# Mutating a nanobody against a DUF982 protein

Target, a DUF982 domain-containing protein from Phyllobacterium: MMFKPVKVRTPDGGSPKRIVSLAEATEFILLEWPPSDSMTLEHARQACLDAISGKVPVETARAAFIAAAKESGIYVRRSKLKKLVRLVTDTATPSNAADPSAA

Starting nanobody: QVQLVESGGGLVQPGGSLRLSCAASGFTDSATFEGWFRQDPGKEREFVAALKLSSDRTAYADSVKGRFTISRDNAKNTLYLQMNNPKPEDTAVYYCARITIPSDGNPSELEIYWGQGTQVTVSS

Predicted structure:
């Protein structure tokens, strides 16, 4: 099931992972979550499983997942302005720029 | 037609060991995950361990890490939970779960199946 994207930090500190489905959320919350002994995390796990069973809406699982991600400090906000700024800044890197990669 | 059958529960002393089994039968679809959960009476179900079938990646609740081991015998289609050094806090009904992708290949339509549960009692 698809839902609005959620971004979370990964344990290795790489690029945030973009979660766009119940299947991806379930995998992350069962297998990839940082060590925690939290009731908020446990409720989010159960909400994901209940959404698979059809006992709760997918939106309920997404909200619980976000609450757990915020509590665990791994939630990454999405911003329309940040996305727009990337488009403007990424579209023109002149080839005459000094070569900082050579240093 | 599909069935998960748990076995191996019972009474165990602290510091002993117990192995739970979950035999799957009748499934024709691809499982994504199998796992163990437990529940005390009147409380919410709690995650214990999970295994991703495609990669054999495993994860454990912090409370059981280092003491419990999840494993699978693919030839027997059976999931195991080896419970070493159990504590009275591990007393619960243990349930196995299997998460599958439907045979039509639509990953947004996951299914989950539960066993009936097996009681584990750790004496004090």
């Amino acid at each position: 099931m698809m839902f609005k994207p959620v971004k979370v930090r990964t344990p290795d500190g790489g690029s945030p992972k973009r979660i766009v489905s119940l299947a991806e959320a379930t995998e992350f919350i069962l297998l990839e979550w940082p060590p925690s002994d939290s009731m908020t995390l446990e409720h989010a796990r159960q909400a994901c499983l209940d959404a698979i069973s059809g006992k709760v809406p997918v939106e309920t699982a997404r909200a619980a997942f976000i609450a757990a991600a915020k509590e665990s400090g791994i939630y990454v906000r999405r911003s329309k302005l940040k996305k727009l700024v990337r488009l403007v800044t990424d579209t023109a890197t002149p080839s005459n720029a000094a070569d900082p990669s050579a240093a | 037609q599909v069935q998960l059958v748990e076995s191996g529960g019972g009474l165990v002393q602290p510091g002993g060991s117990l192995r739970l089994s979950c035999a799957a039968s009748g499934f024709t679809d691809s499982a994504t995950f199998e796992g163990w959960f437990r529940q005390d009476p009147g409380k919410e179900r709690e995650f214990v361990a999970a295994l991703k079938l495609s990669s054999d990646r495993t994860a454990y609740a912090d409370s059981v890490k280092g003491r419990f081991t999840i494993s699978r015998d693919n030839a027997k289609n059976t999931l195991y939970l080896q419970m070493n050094n159990p504590k009275p806090e591990d007393t619960a009904v243990y349930y196995c779960a299997r998460i599958t992708i439907p045979s039509d290949g639509n990953p947004s339509e996951l299914e989950i199946y539960w066993g009936q549960g097996t009681q584990v009692t750790v004496s004090s």

The site is mostly helical, with the target's hydrophobic A23, L30, L31, L49 and I52 lying near its acidic E27, E32 and E42. The nanobody meets it with all three CDRs and part of its framework. Both chains are numbered sequentially, without an antibody numbering scheme.

All structures and outcomes here are computed, and none is measured. Each trial mutates the best nanobody so far, called the template, and is compared with it.

## Trial 1

Problem: What does I112E do in CDR3?

Solution: It brings a large predicted loss. I112 rests on target L49, I52 and S53, whereas the mutant has no reliable pose. This greasy patch probably cannot compensate for burying a charge.

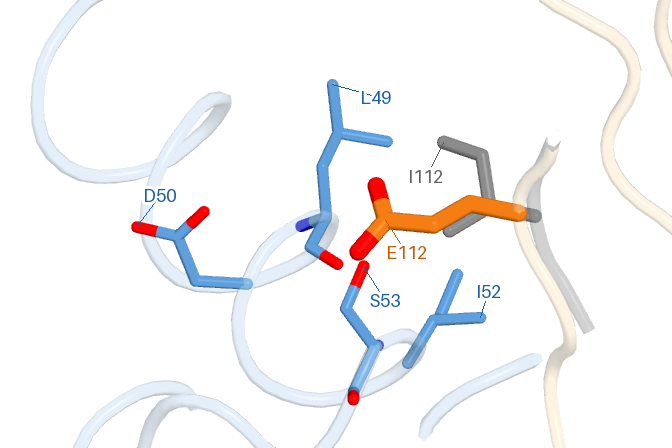
I112E overlaid on the template's pose near target L49, D50, I52 and S53, with the old side chain gray, the new one orange and target residues blue. Throughout, dashed lines are the polar contacts of just the one model drawn; the text counts only contacts that most of the models share.

## Trial 2

Problem: How does N106S/E111K, in CDR3, fare?

Solution: Predicted affinity is higher, and this becomes the template. Position 106 makes no lasting contact and 111 only grazes target I52, both before and after. Contacts do not explain the gain, though added positive charge may suit the acidic site.

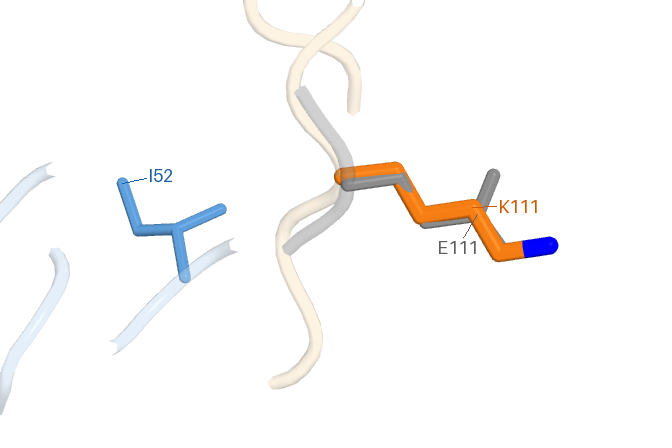
E111K beside target I52.

## Trial 3

Problem: What follows from T100V/L110I in CDR3?

Solution: Predicted affinity is far lower, with no dependable pose. T100 has no stable contact, but L110 sits against target A23 and I52. Isoleucine branches closer to the backbone and may fit poorly there, although T100V could also be responsible.

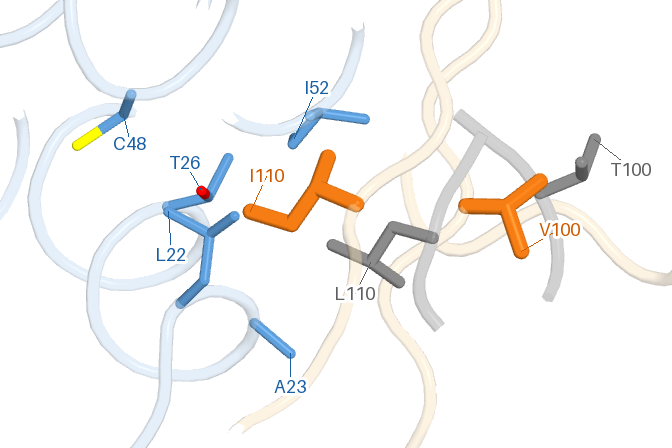
T100V/L110I overlaid on the template's pose near target L22, A23, T26, C48 and I52.

## Trial 4

Problem: What is the effect of R57W in CDR2?

Solution: The predicted loss is large, and the binder's placement becomes uncertain. R57 forms salt bridges with target E27 and E32. Tryptophan is rigid and uncharged, so it probably suits these acids poorly.

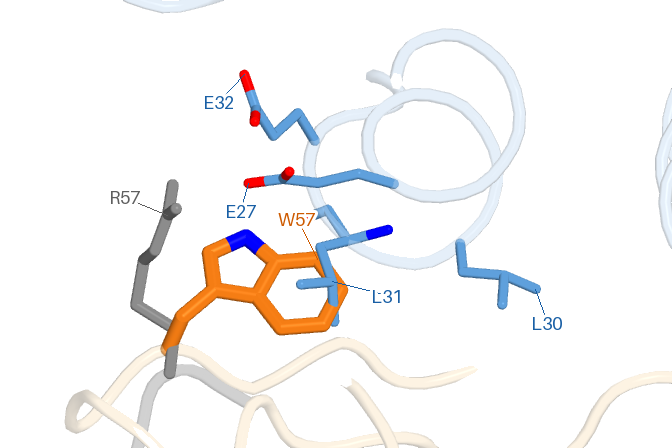
R57W overlaid on the template's pose near target E27, L30, L31 and E32.

## Trial 5

Problem: How does CDR1 respond to F33E?

Solution: Predicted affinity falls steeply, and no convincing pose emerges. F33 lies against target E27 and L31. Glutamate likely sacrifices that hydrophobic packing while placing like charges together.

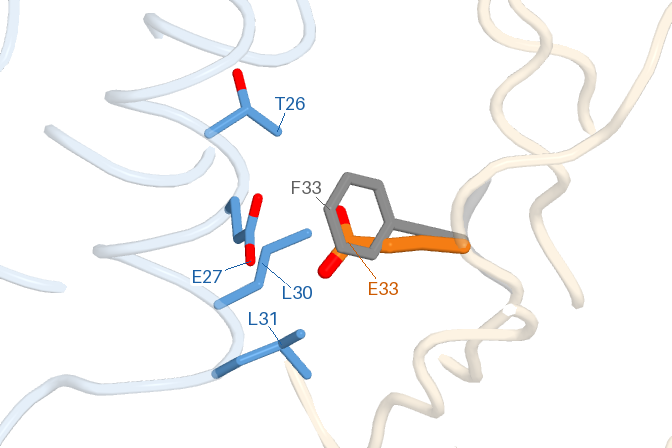
F33E overlaid on the template's pose near target T26, E27, L30 and L31.

## Trial 6

Problem: What happens with L110F in CDR3?

Solution: A large predicted loss results. The ring keeps leucine's contacts with target A23 and I52 and adds L22. However, binder R45 loses its backbone hydrogen bond to target Q46, and binder I99 leaves target I52, suggesting that the bulk displaces other contacts.

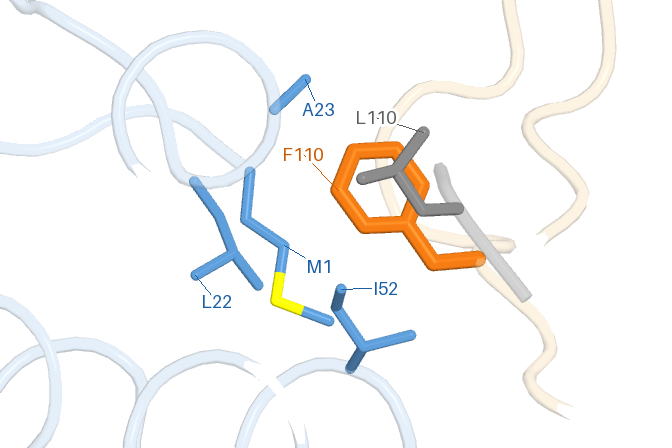
L110F with target M1, L22, A23 and I52.

## Trial 7

Problem: What does F33Y/G105P/I112L do across CDR1 and CDR3?

Solution: It gives a predicted gain and is the new template. Y33 keeps its packing on target E27 and L31 and adds a hydrogen bond to E27. L112 retains target L49 and I52 but not S53, while position 105 still has no steady partner. Binder I99 loses contact with target I52. No single mutation can be credited.

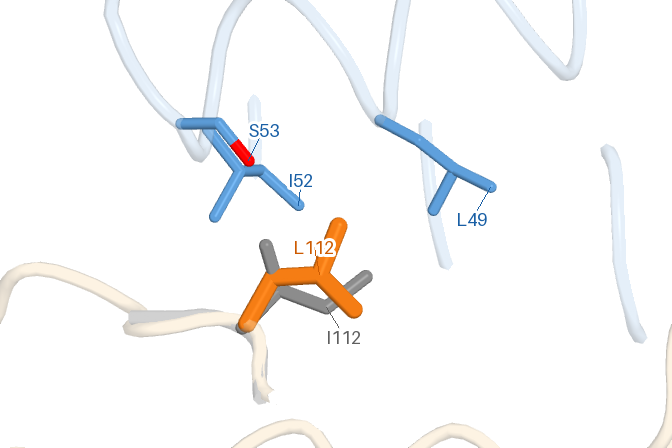
I112L with target L49, I52 and S53.

## Trial 8

Problem: How does Y33S/L112S compare?

Solution: Predicted affinity is much lower, without a trustworthy pose. Y33 covers target E27 and L31, and L112 covers target L49 and I52. Small, polar serines probably leave both patches exposed, though their separate costs are unknown.

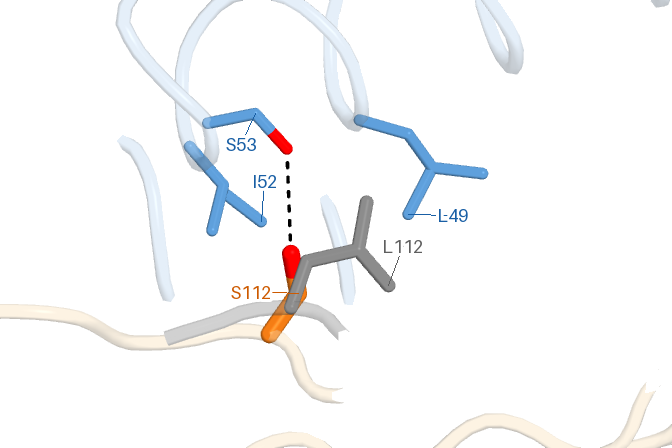
L112S near target L49, I52 and S53.

## Trial 9

Problem: What comes of L110I/K111Y in CDR3?

Solution: The pair causes a large predicted loss. I110 adds target L22 to A23 and I52, while Y111 loses lysine's faint touch on I52. Binder P107 gains target M2, and binder D62 loses target P35. L110I again accompanies a loss, but the removed positive charge may also matter.

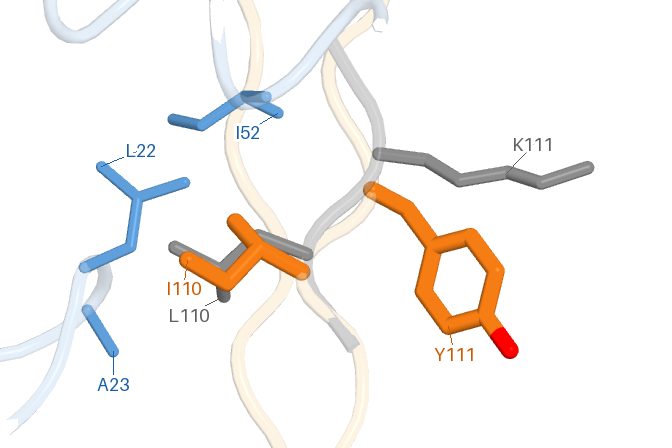
L110I/K111Y with target L22, A23 and I52.

## Trial 10

Problem: What does Y33I change in CDR1?

Solution: Predicted affinity rises, so I33 is carried forward. The hydrogen bond to target E27 disappears, packing on E27 and L31 remains, and binder A50 now reaches target L31. Snug hydrophobic fit appears to matter more here than the hydroxyl.

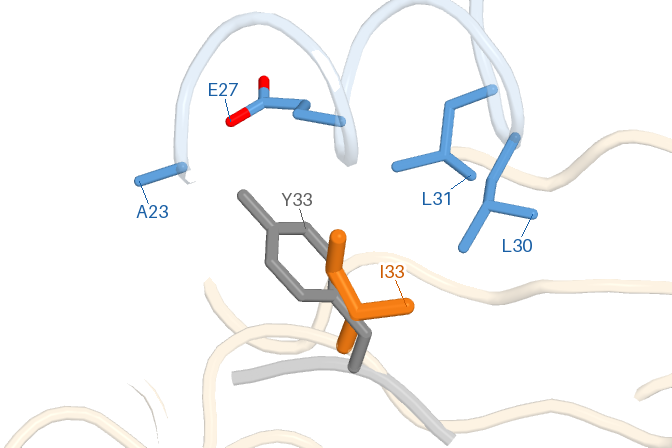
Y33I with target A23, E27, L30 and L31.

## Trial 11

Problem: How does A50Q fare in CDR2?

Solution: The predicted loss is severe, leaving no credible pose. The methyl of A50 touches target L31, where a longer, polar glutamine probably finds neither room nor hydrogen-bonding partners.

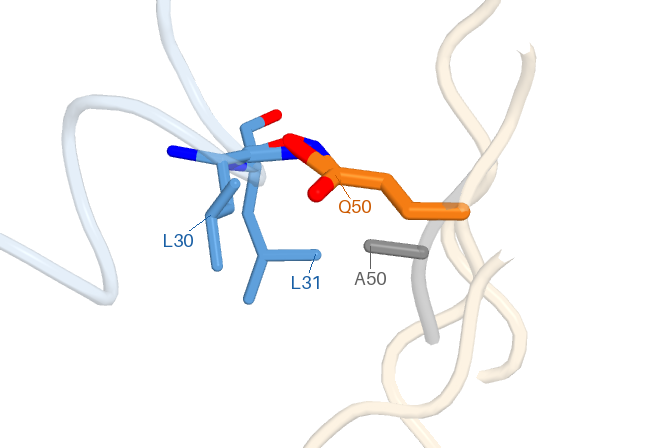
A50Q near target L30 and L31.

## Trial 12

Problem: What is the outcome of L112F in CDR3?

Solution: Predicted affinity is lower. Phenylalanine contacts target L49 and I52 as leucine does, but binder D62 stops packing against target S36. The ring preserves the hydrophobic character yet may shift the binder's seating.

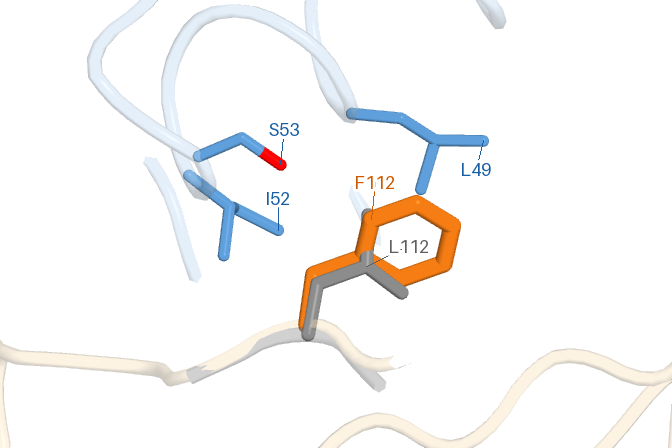
L112F with target L49, I52 and S53.

## Trial 13

Problem: What does K111R do in CDR3?

Solution: Predicted affinity is essentially unchanged, so K111 stays. Both side chains only brush target I52, and a salt bridge gained between binder R45 and target D50 brings no clear benefit. Either basic residue seems acceptable here.

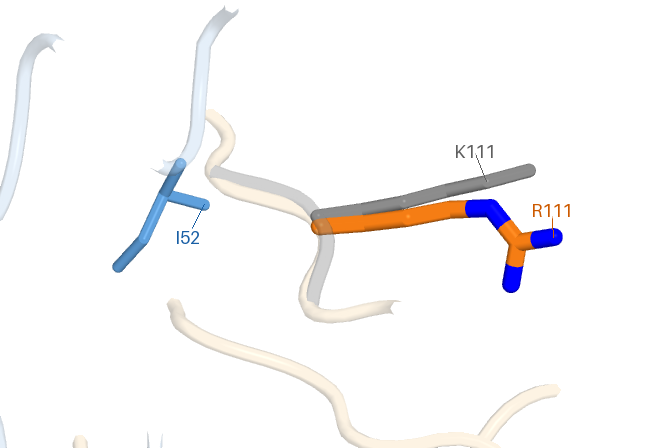
K111R beside target I52.

## Trial 14

Problem: What follows from A59V in CDR2?

Solution: Predicted affinity drops sharply. Valine still touches target L31, binder I33 gains target L30, and binder R57 hydrogen-bonds to the L31 backbone. Yet binder A50 loses L31, suggesting that the extra methyl groups disturb a close fit.

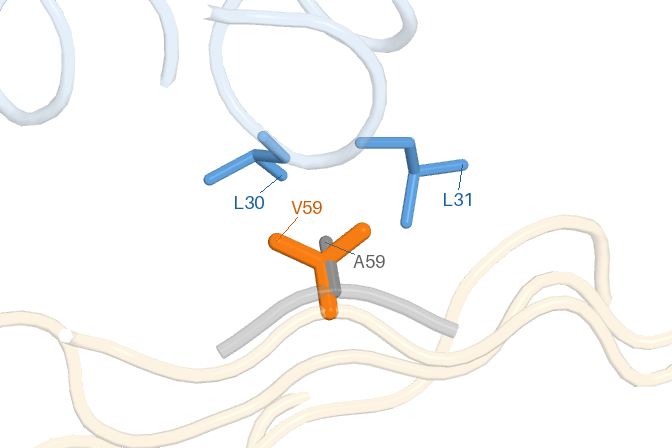
A59V with target L30 and L31.

## Trial 15

Problem: How does the combination A59V/L110F behave?

Solution: It produces a large predicted loss, as each mutation does separately. V59 stays on target L31, and F110 trades target L22 for T26 while keeping A23 and I52. Binder R57 gains the hydrogen bond to the target L31 backbone, but binder A50 and K52 lose their packing on target L31 and E27, respectively. Both sites are probably overfilled.

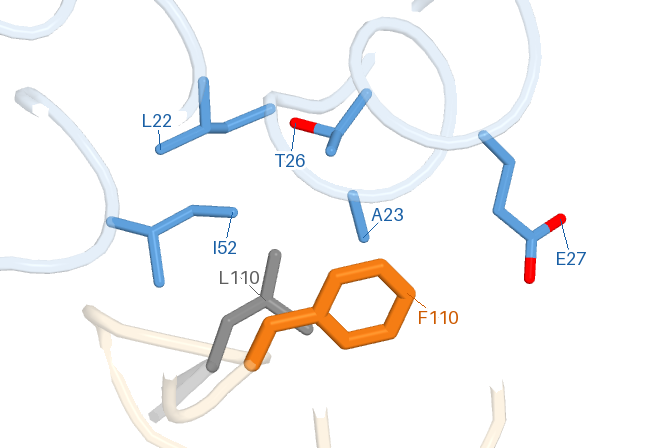
L110F with target L22, A23, T26, E27 and I52.

## Trial 16

Problem: What does A50M/K52H/R57H do to CDR2?

Solution: Predicted affinity is far lower, and the pose is unresolved. In the template, A50 and K52 touch target L31, K52 forms a salt bridge with target E27, and R57 lies against target E32. Methionine may crowd L31, and the largely neutral histidines remove charge near the acids. Their shares cannot be separated.

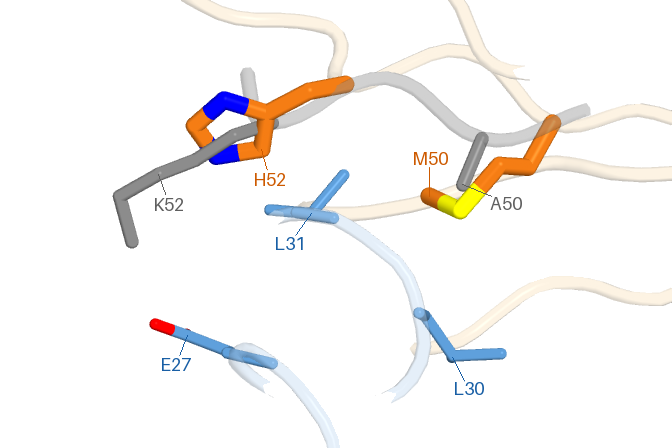
A50M/K52H near target E27, L30 and L31.

## Trial 17

Problem: How does A50W/R57Y/A59S, also in CDR2, compare?

Solution: The outcome is a large predicted loss. Position 50 moves from target L31 to L30, Y57 leaves target E32 and merely skims L31, and S59 stays on L31. Binder R45 gains packing on target Q46, while binder D62 loses its hydrogen bond to the target S36 backbone. Added bulk and lost charge are both plausible causes.

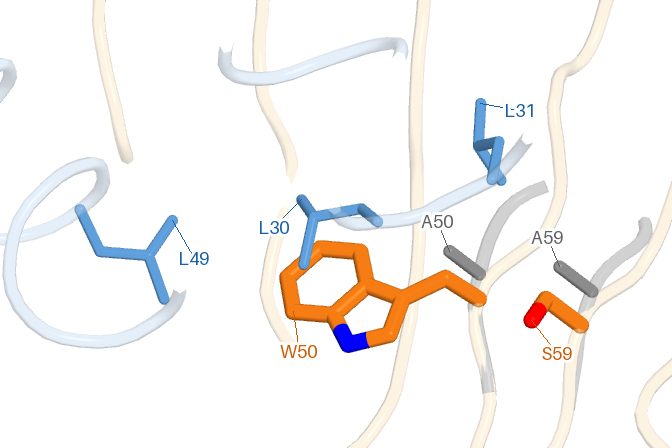
A50W/A59S with target L30, L31 and L49.

## Trial 18

Problem: What results from A50P/T58N/S108R across CDR2 and CDR3?

Solution: Predicted affinity is lower. P50 keeps target L31 and, like binder I33, gains target L30. Positions 58 and 108 remain in marginal contact with target L31 and M1, respectively. The contacts do not explain the loss, though proline might strain the backbone.

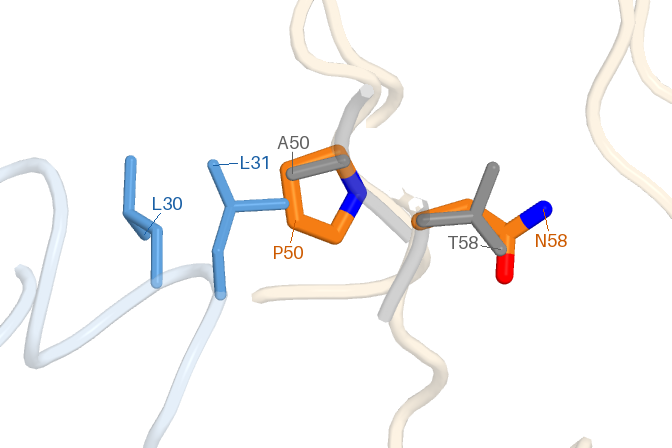
A50P/T58N with target L30 and L31.

## What the target wants

The best design, from trial 10, carries F33I/G105P/N106S/E111K/I112L and shows a large predicted gain over the start, with a confidently modelled interface.

Final nanobody: QVQLVESGGGLVQPGGSLRLSCAASGFTDSATIEGWFRQDPGKEREFVAALKLSSDRTAYADSVKGRFTISRDNAKNTLYLQMNNPKPEDTAVYYCARITIPSDPSPSELKLYWGQGTQVTVSS

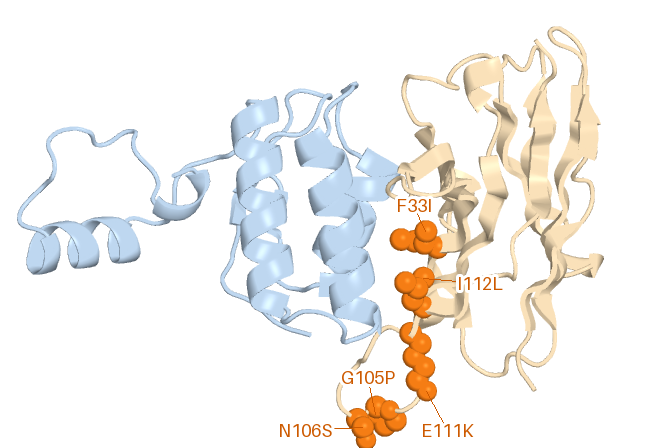
The final complex, with the target pale blue, the binder pale orange and side chains that differ from the start as orange spheres.

The predictions favor closely fitted hydrophobic side chains on two patches. Around target L31, they favor isoleucine at binder 33 and alanines at 50 and 59. Across target L22, A23, L49 and I52, they favor leucines at binder 110 and 112.

Basic K52 and R57 on the binder appear to suit target E27 and E32, and the more peripheral binder position 111 accepts lysine or arginine. The framework contacts are untested by mutation: binder F37 and W114 cover target L49, F47 meets target L30, E42 and R45, and binder R45, E46 and D62 reach target Q46, E42 and S36, respectively.

The predictions disfavor acids at binder 33 or 112, serine at both together, phenylalanine at 110 or 112, larger residues at 50 or 59, and tryptophan at 57. Extra contacts often accompany a predicted loss here, so fit seems to matter more than added bulk.